Nanobody design against a Rap1a immunity protein domain-containing protein

The target is a Rap1a immunity protein domain-containing protein from Alphaproteobacteria.

Target sequence: MRKSSLAQIAAITAIAFASSMPTYAASESVKTKEFLTYDYASQEYFIKLTINTATVIATQIRPDMAQCIASWYGDTPAETKKKDAEILATMKRLPETYPSAVLIAILQKHCGKFGK

Starting nanobody, numbered sequentially along the chain: QVQLQESGGGLVQPGGSLRLSCAASGLTDDVDFESWYRQAPGKERELVATTSTGGFYTQYADSVKGRFTISRDNAKNTVSLQMNSLKPEDTAVYYCNLVELPDDGADQYWGQGTQVTVSS

Co-folded model of the target and the binder:
């Protein structure tokens, strides 16, 4: 049954995607101090996902901010690795906040605020 | 120099209310986060409430959710903590904390604290 196979593939894909989301990002109850104990790959994934999402949102409501975020973060591994390190250093000074809140504040400080 | 002055502490009976205020002077740029912390005798300082200046992020400690409300008055450049249904375990020195994110890093400022005592 090809019709039910396609529907089940879509449902299975949605379930697998939901189950692969990082718990700390989905629950957002993880504080920065705990986030900083995670391995670097998890930290890097969170940072890149959050920046990509913020840029997509900015493209729709603040295109100049989207360009600023892209230019500020960079597009080579060397550039983005340097920015990830700076972001993590700022997070170390704010252990009782949440990583997403710190990251959004950093983007807004450099590139203007989303809600103007 | 940035200076923070807390006010509004005091002695109150269980179930009572207090409103803390934090007045800031000497700020050179926009504040990014505003927080209240508390420290009971012999304990580590703990976060009570945090809010971002734009309001995109607000957090409360589990022990105070539903009882405490953090708010900001932009015209007066003050941050406040409304504390309702106070319990003896809320007894502590309460500190105001402001965070500015400059080009790189983070600058934090602390007040000297105001005593809150909940006792019959």
């Amino acid at each position: 049954m090809r019709k039910s196979s396609l529907a089940q593939i879509a449902a299975i894909t949605a379930i697998a995607f939901a189950s692969s989301m990082p718990t700390y990002a989905a629950s957002e109850s993880v504080k920065t101090k705990e986030f900083l104990t995670y391995d670097y790959a998890s930290q890097e994934y969170f940072i890149k996902l959050t920046i990509n999402t913020a840029t997509v949102i900015a493209t729709q409501i603040r295109p100049d901010m989207a360009q600023c975020i892209a230019s500020w973060y960079g597009d080579t591994p060397a550039e983005t690795k340097k920015k990830d390190a700076e972001i993590l250093a700022t997070m170390k000074r704010l252990p009782e906040t949440y990583p997403s809140a710190v990251l959004i504040a950093i983007l807004q400080k450099h590139c203007g605020k989303f809600g103007k | 120099q940035v200076q923070l002055q807390e006010s509004g502490g005091g002695l109150v009976q269980p179930g009572g209310s207090l409103r803390l205020s934090c007045a800031a002077s000497g700020l050179t740029d926009d504040v990014d986060f505003e927080s209240w912390y508390r420290q009971a005798p012999g304990k580590e300082r703990e976060l009570v409430a945090t809010t971002s200046t734009g309001g995109f992020y607000t957090q409360y400690a589990d022990s105070v959710k539903g009882r405490f409300t953090i708010s900001r008055d932009n015209a007066k450049n003050t941050v406040s903590l409304q504390m309702n249904s106070l319990k003896p375990e809320d007894t502590a020195v309460y500190y105001c904390n402001l965070v500015e994110l400059p080009d790189d890093g983070a600058d934090q400022y602390w007040g000297q604290g105001t005593q809150v005592t909940v006792s019959s």

Nothing here has been tested in an assay; all structures and effects on binding are a model's predictions.

Step 1. With D29K, Y57W and L101Y, the binder comes out far behind the starting design in the prediction. Originally, D29 grazes target K109, Y57 rests on target Y98 and A101, and L101 lies against target A105 and I106. The variant has no reliable pose. The larger rings may crowd the interface, but no single edit can be blamed.

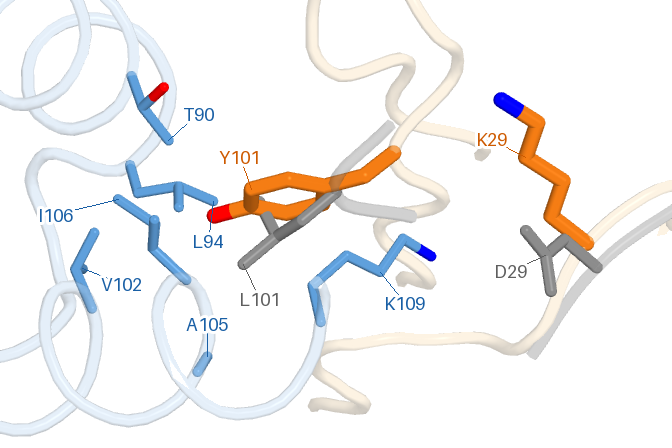
L101Y and D29K near target A105, I106 and K109, with old side chains in gray, new ones in orange and target residues in blue. The close-ups each come from a single predicted structure, whose polar contacts are dashed; the discussion ignores those that don't recur across predictions.

Step 2. Q108H, in CDR3, is expected to enhance affinity. Histidine keeps the glutamine's hydrogen bond to the backbone of target R93, and binder D104 gains contact with target E86. The less flexible side chain may help settle the loop. This variant becomes the working design.

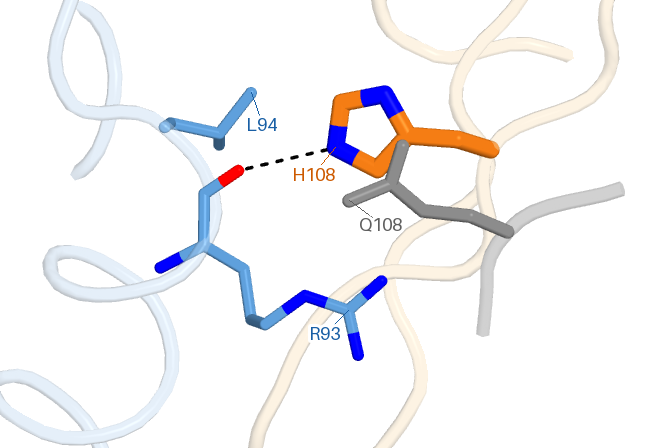
Q108H beside target R93 and L94.

Step 3. L101S is predicted to bind far more weakly than the working design. The CDR3 leucine covers A105 and I106 on a target helix, and with serine the binder cannot be placed reliably. A small polar side chain probably leaves this hydrophobic patch without a partner.

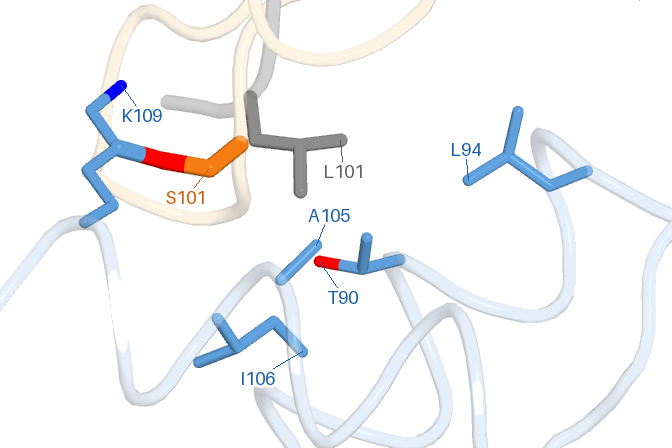
L101S with target L94, A105 and I106.

Step 4. Together, D32M, F56L and L101R are expected to reduce affinity sharply. Methionine cannot keep the salt bridge from D32 to target K109, F56L removes a ring from target A101, I104 and A105, and arginine brings charge to the leucine's nonpolar site. No dependable pose emerges, so each edit's share is unknown.

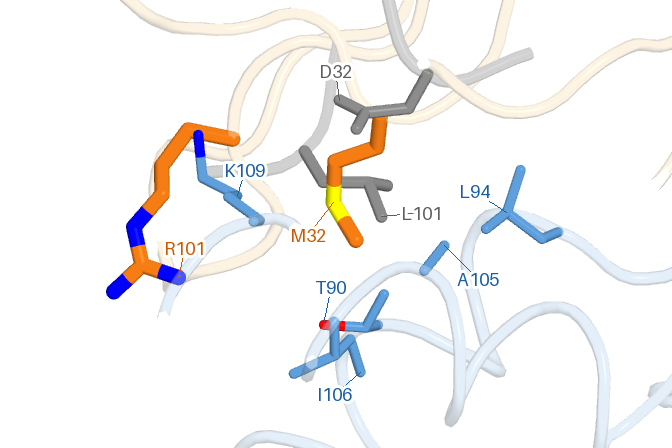
D32M and L101R with target A105, I106 and K109.

Step 5. The combination of D30E, F33I and F56T comes out behind in the prediction. The pose shifts, and binder residue 30 trades a backbone hydrogen bond to target K109 for a salt bridge with K113. I33 touches target V102 and A105, whereas F33 spans L94, T97, A101 and A105. T56 swaps nonpolar contacts for a hydrogen bond to target Q108, and binder Y57 leaves target T97 and Y98. The new polar bonds and some added framework contacts apparently fail to repay the lost aromatic packing.

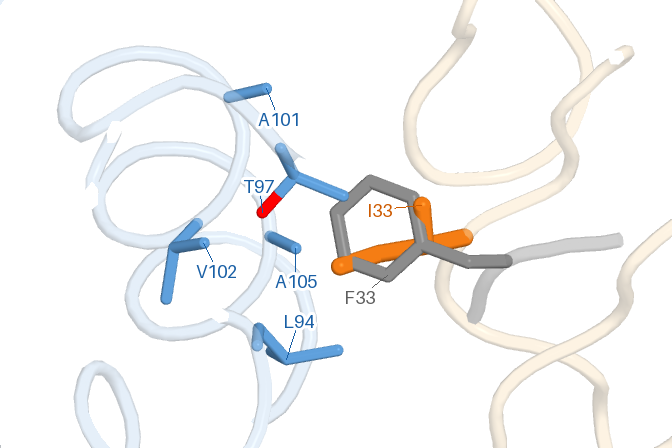
F33I among target L94, T97, A101, V102 and A105.

Step 6. F56G leaves predicted binding about the same. The CDR2 ring lies on target A101, I104 and A105, while glycine makes no lasting contact, so this packing appears dispensable. The working design keeps F56.

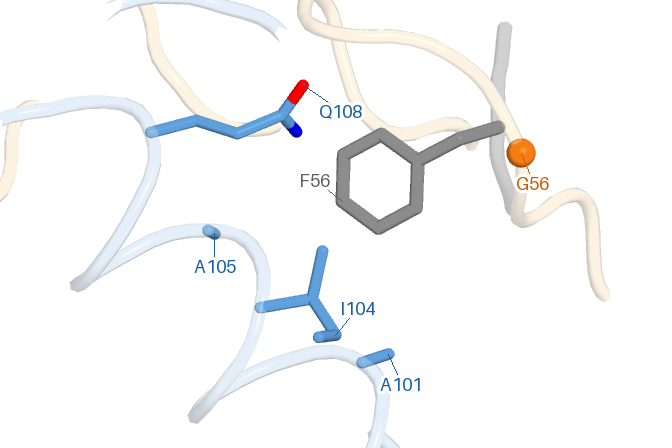
F56G with target A101, I104, A105 and Q108.

Step 7. A variant carrying F33Y, F56S and L101I is predicted to bind much more weakly. It has no trustworthy pose. Since the ring at binder position 56 can be spared, suspicion falls on the hydroxyl added near target L94 and A101, or the altered branching against target A105 and I106, though neither is isolated.

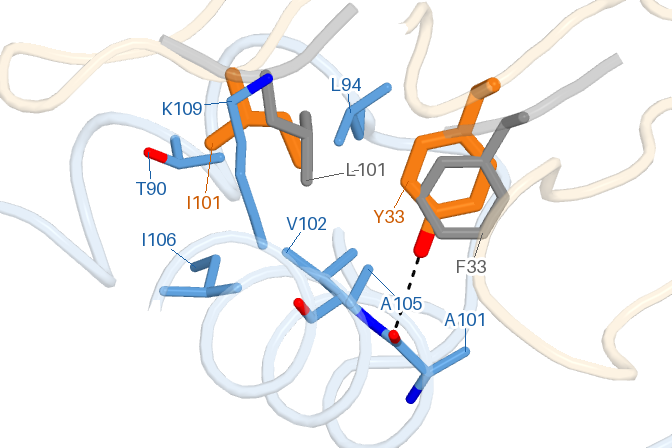
F33Y and L101I with target L94, A101, A105 and I106.

Step 8. F33Y, D103P and G105A put the binder far behind in the prediction. In the working design, F33 sits on a largely nonpolar patch, D103 brushes target E86 and H110, and the G105 backbone hydrogen-bonds to target T90. The variant's placement is uncertain; a buried hydroxyl or a stiffer CDR3 could each be responsible.

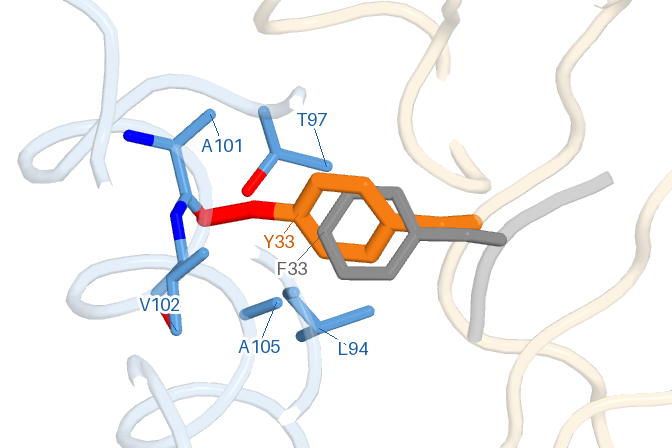
F33Y with target L94, T97, A101, V102 and A105.

Step 9. D30S, F56L and A106K are expected to reduce affinity greatly. Beforehand, the D30 backbone bonds to target K109, F56 lies along the target helix, and A106 both touches target R93 and forms a backbone hydrogen bond to it. Lysine might be repelled by that arginine, but there is no credible pose to confirm this.

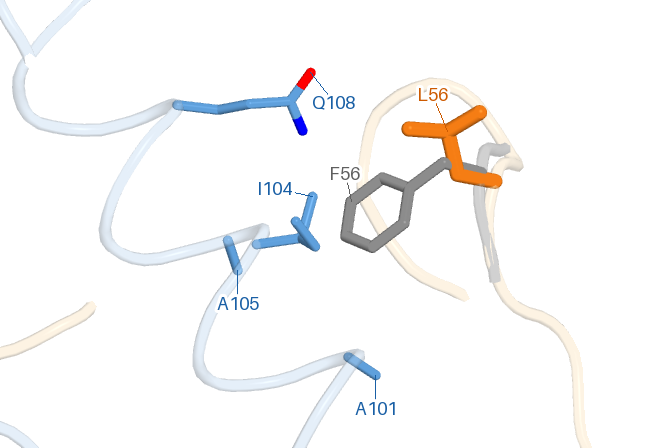
F56L with target A101, I104, A105 and Q108.

Step 10. With G105I, the binder is predicted to bind more weakly. Glycine's backbone hydrogen bond to target T90 gives way to glancing contact with T90 and R93. Binder D104 takes over the bond, but its charge now lies close to the likewise negative target E86. The loop seems to accommodate a branched side chain poorly here.

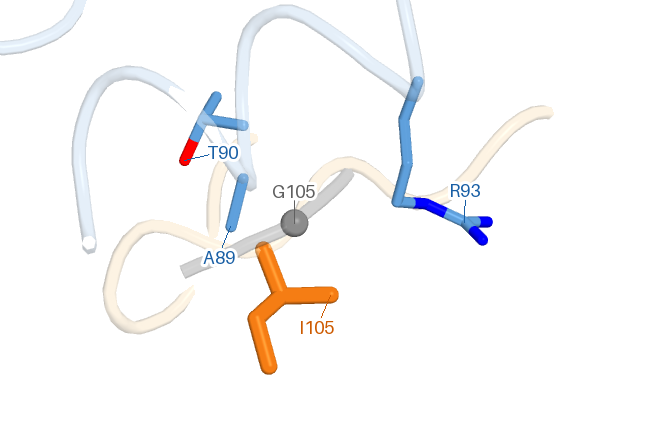
G105I near target A89, T90 and R93.

Step 11. H108W comes out far behind in the prediction. Tryptophan retains the bond to the backbone of target R93 and adds packing against L94. However, binder D104 loses target E86, and binder G105 loses its bond to target T90, suggesting that the bulky ring displaces other parts of CDR3.

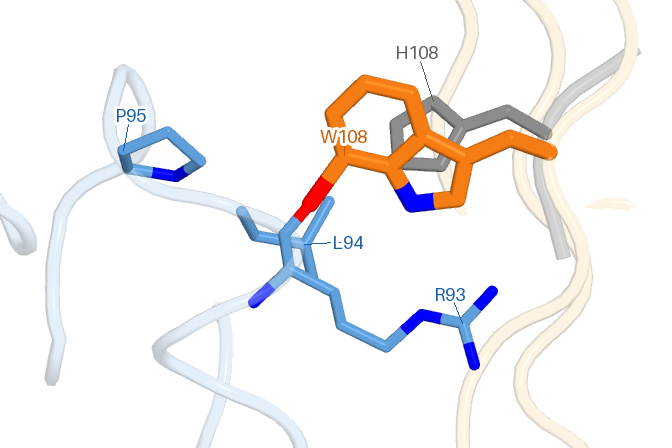
H108W beside target R93, L94 and P95.

Step 12. G54K, Y57F and D104G are expected to enhance affinity greatly. Where G54 has no stable contact, K54 lies against target Q108 and K113 and makes a backbone hydrogen bond to that glutamine. F57 keeps target A101 but loses T97 and Y98. D104G removes an acidic side chain from beside target E86, possibly easing repulsion. Binder D103 now bonds to target H110, although it nears E86, while binder F33 gains target V102 and binder L101 loses target I106. The credit cannot be divided, and all three edits enter the working design.

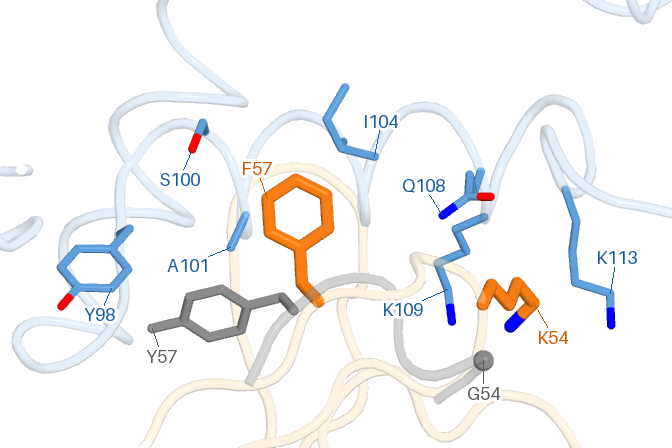
Y57F and G54K with target Y98, A101, Q108 and K113.

Step 13. L101F is predicted to bind far more weakly. The leucine here touches only target A105, whereas phenylalanine also reaches T90, L94, I106 and K109. Binder H108 gains packing against target R93, but binder D103 loses its bond to target H110. The contacts alone do not explain so large a drop; the ring may be too big for the site.

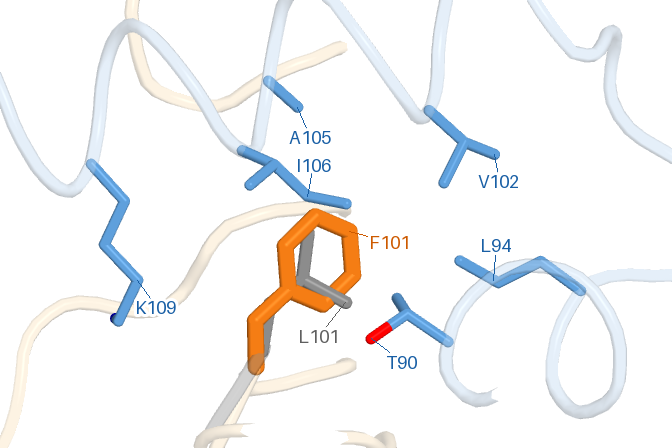
L101F among target T90, L94, A105, I106 and K109.

Step 14. G105P leaves the design far behind in the prediction. The backbone hydrogen bond to target T90 disappears, along with the contacts of binder D103 with target H110 and binder F33 with target T97. Proline lacks an amide hydrogen and restricts the backbone, so, like isoleucine, it probably disturbs a loop shape that glycine allows.

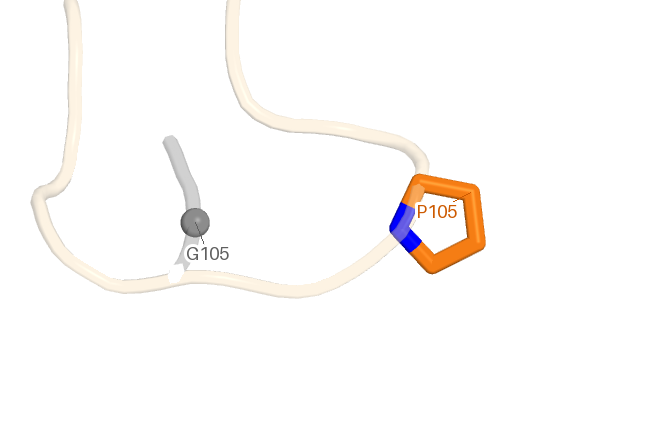
G105P, with the old binder laid onto the new pose and no target residue close enough to draw.

Step 15. With P102L, the binder is predicted to bind more tightly. P102 only skims target T90, while L102 forms a backbone hydrogen bond to it, as binder G104 now does too. Binder L101 gains target I106 and K109. The benefit plausibly comes from freeing the backbone of proline, more than from the new side chain. The edit joins the working design.

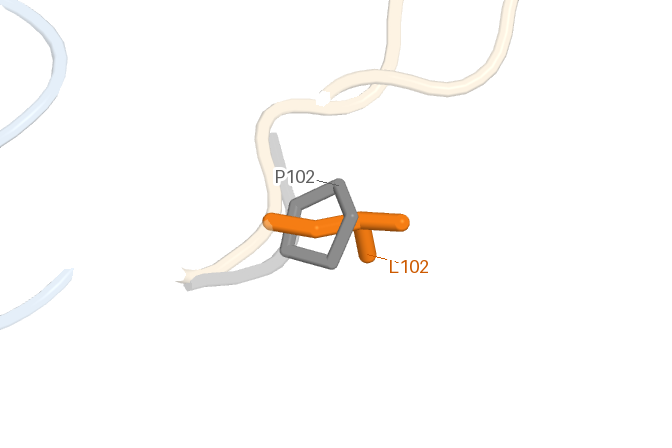
P102L, with no target residue close enough to draw.

Step 16. D32T, F57L and A106L are expected to reduce affinity by a wide margin. Threonine cannot form the salt bridge to target K109. F57L removes a ring that by now covers target T97, Y98 and A101, and A106L adds bulk beside target R93. The model finds no convincing pose, and any of these changes could contribute.

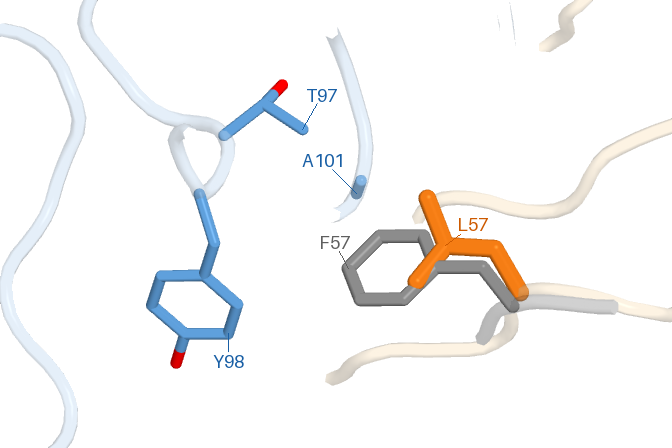
F57L with target T97, Y98 and A101, the variant laid onto the earlier design's pose.

Step 17. G104L comes out behind in the prediction. Leucine leans on target E86 but gives up the backbone hydrogen bond to T90. Binder D103 also loses target H110, and binder F33 loses target T97. Glycine's flexibility seems worth more here than side-chain packing.

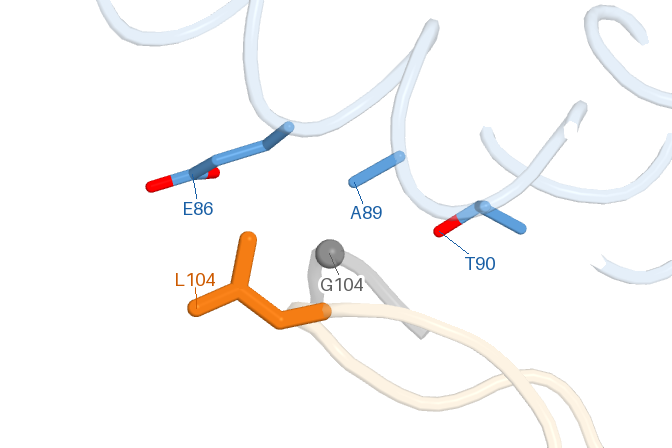
G104L near target E86, A89 and T90.

The best design overall is the working design from step 15, carrying G54K, Y57F, P102L, D104G and Q108H. It is predicted to bind far more tightly than the start, and its interface is modelled with confidence.

Final sequence: QVQLQESGGGLVQPGGSLRLSCAASGLTDDVDFESWYRQAPGKERELVATTSTKGFFTQYADSVKGRFTISRDNAKNTVSLQMNSLKPEDTAVYYCNLVELLDGGADHYWGQGTQVTVSS

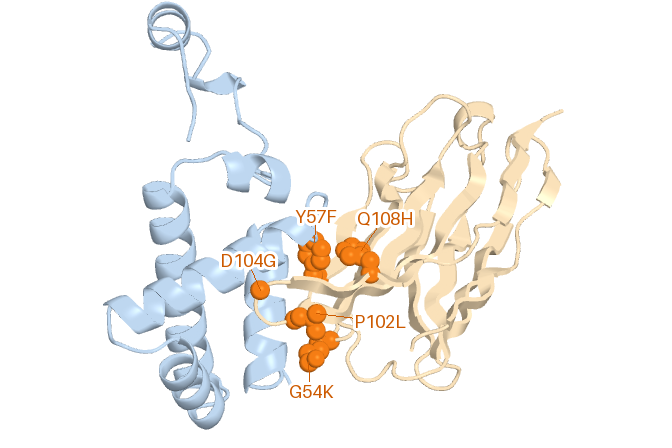
The final complex, with the target in pale blue, the binder in pale orange and side chains that differ from the start as orange spheres.

The predictions favor a closely fitted hydrophobic center, with binder F33 and L101 covering target L94, A101, V102, A105 and I106. Leucine suits binder position 101, where both serine and phenylalanine lose heavily. Around this center, the favored binder has an acid at 32 for target K109, an aromatic ring at 57 for target Y98, and lysine at 54 against target Q108 and K113. These three preferences, like that for F33, rest on combined edits. The ring at binder position 56 appears optional.

Along CDR3, the predictions favor a backbone free to hydrogen-bond to target T90 and R93, with leucine in place of proline at 102, glycine at 104 and 105 and, less certainly, alanine at 106. At binder position 108, histidine is preferred to glutamine or tryptophan. Avoid bulky or rigid replacements for the loop's glycines, and larger rings that gain local packing at the cost of hydrogen bonds elsewhere in the loop.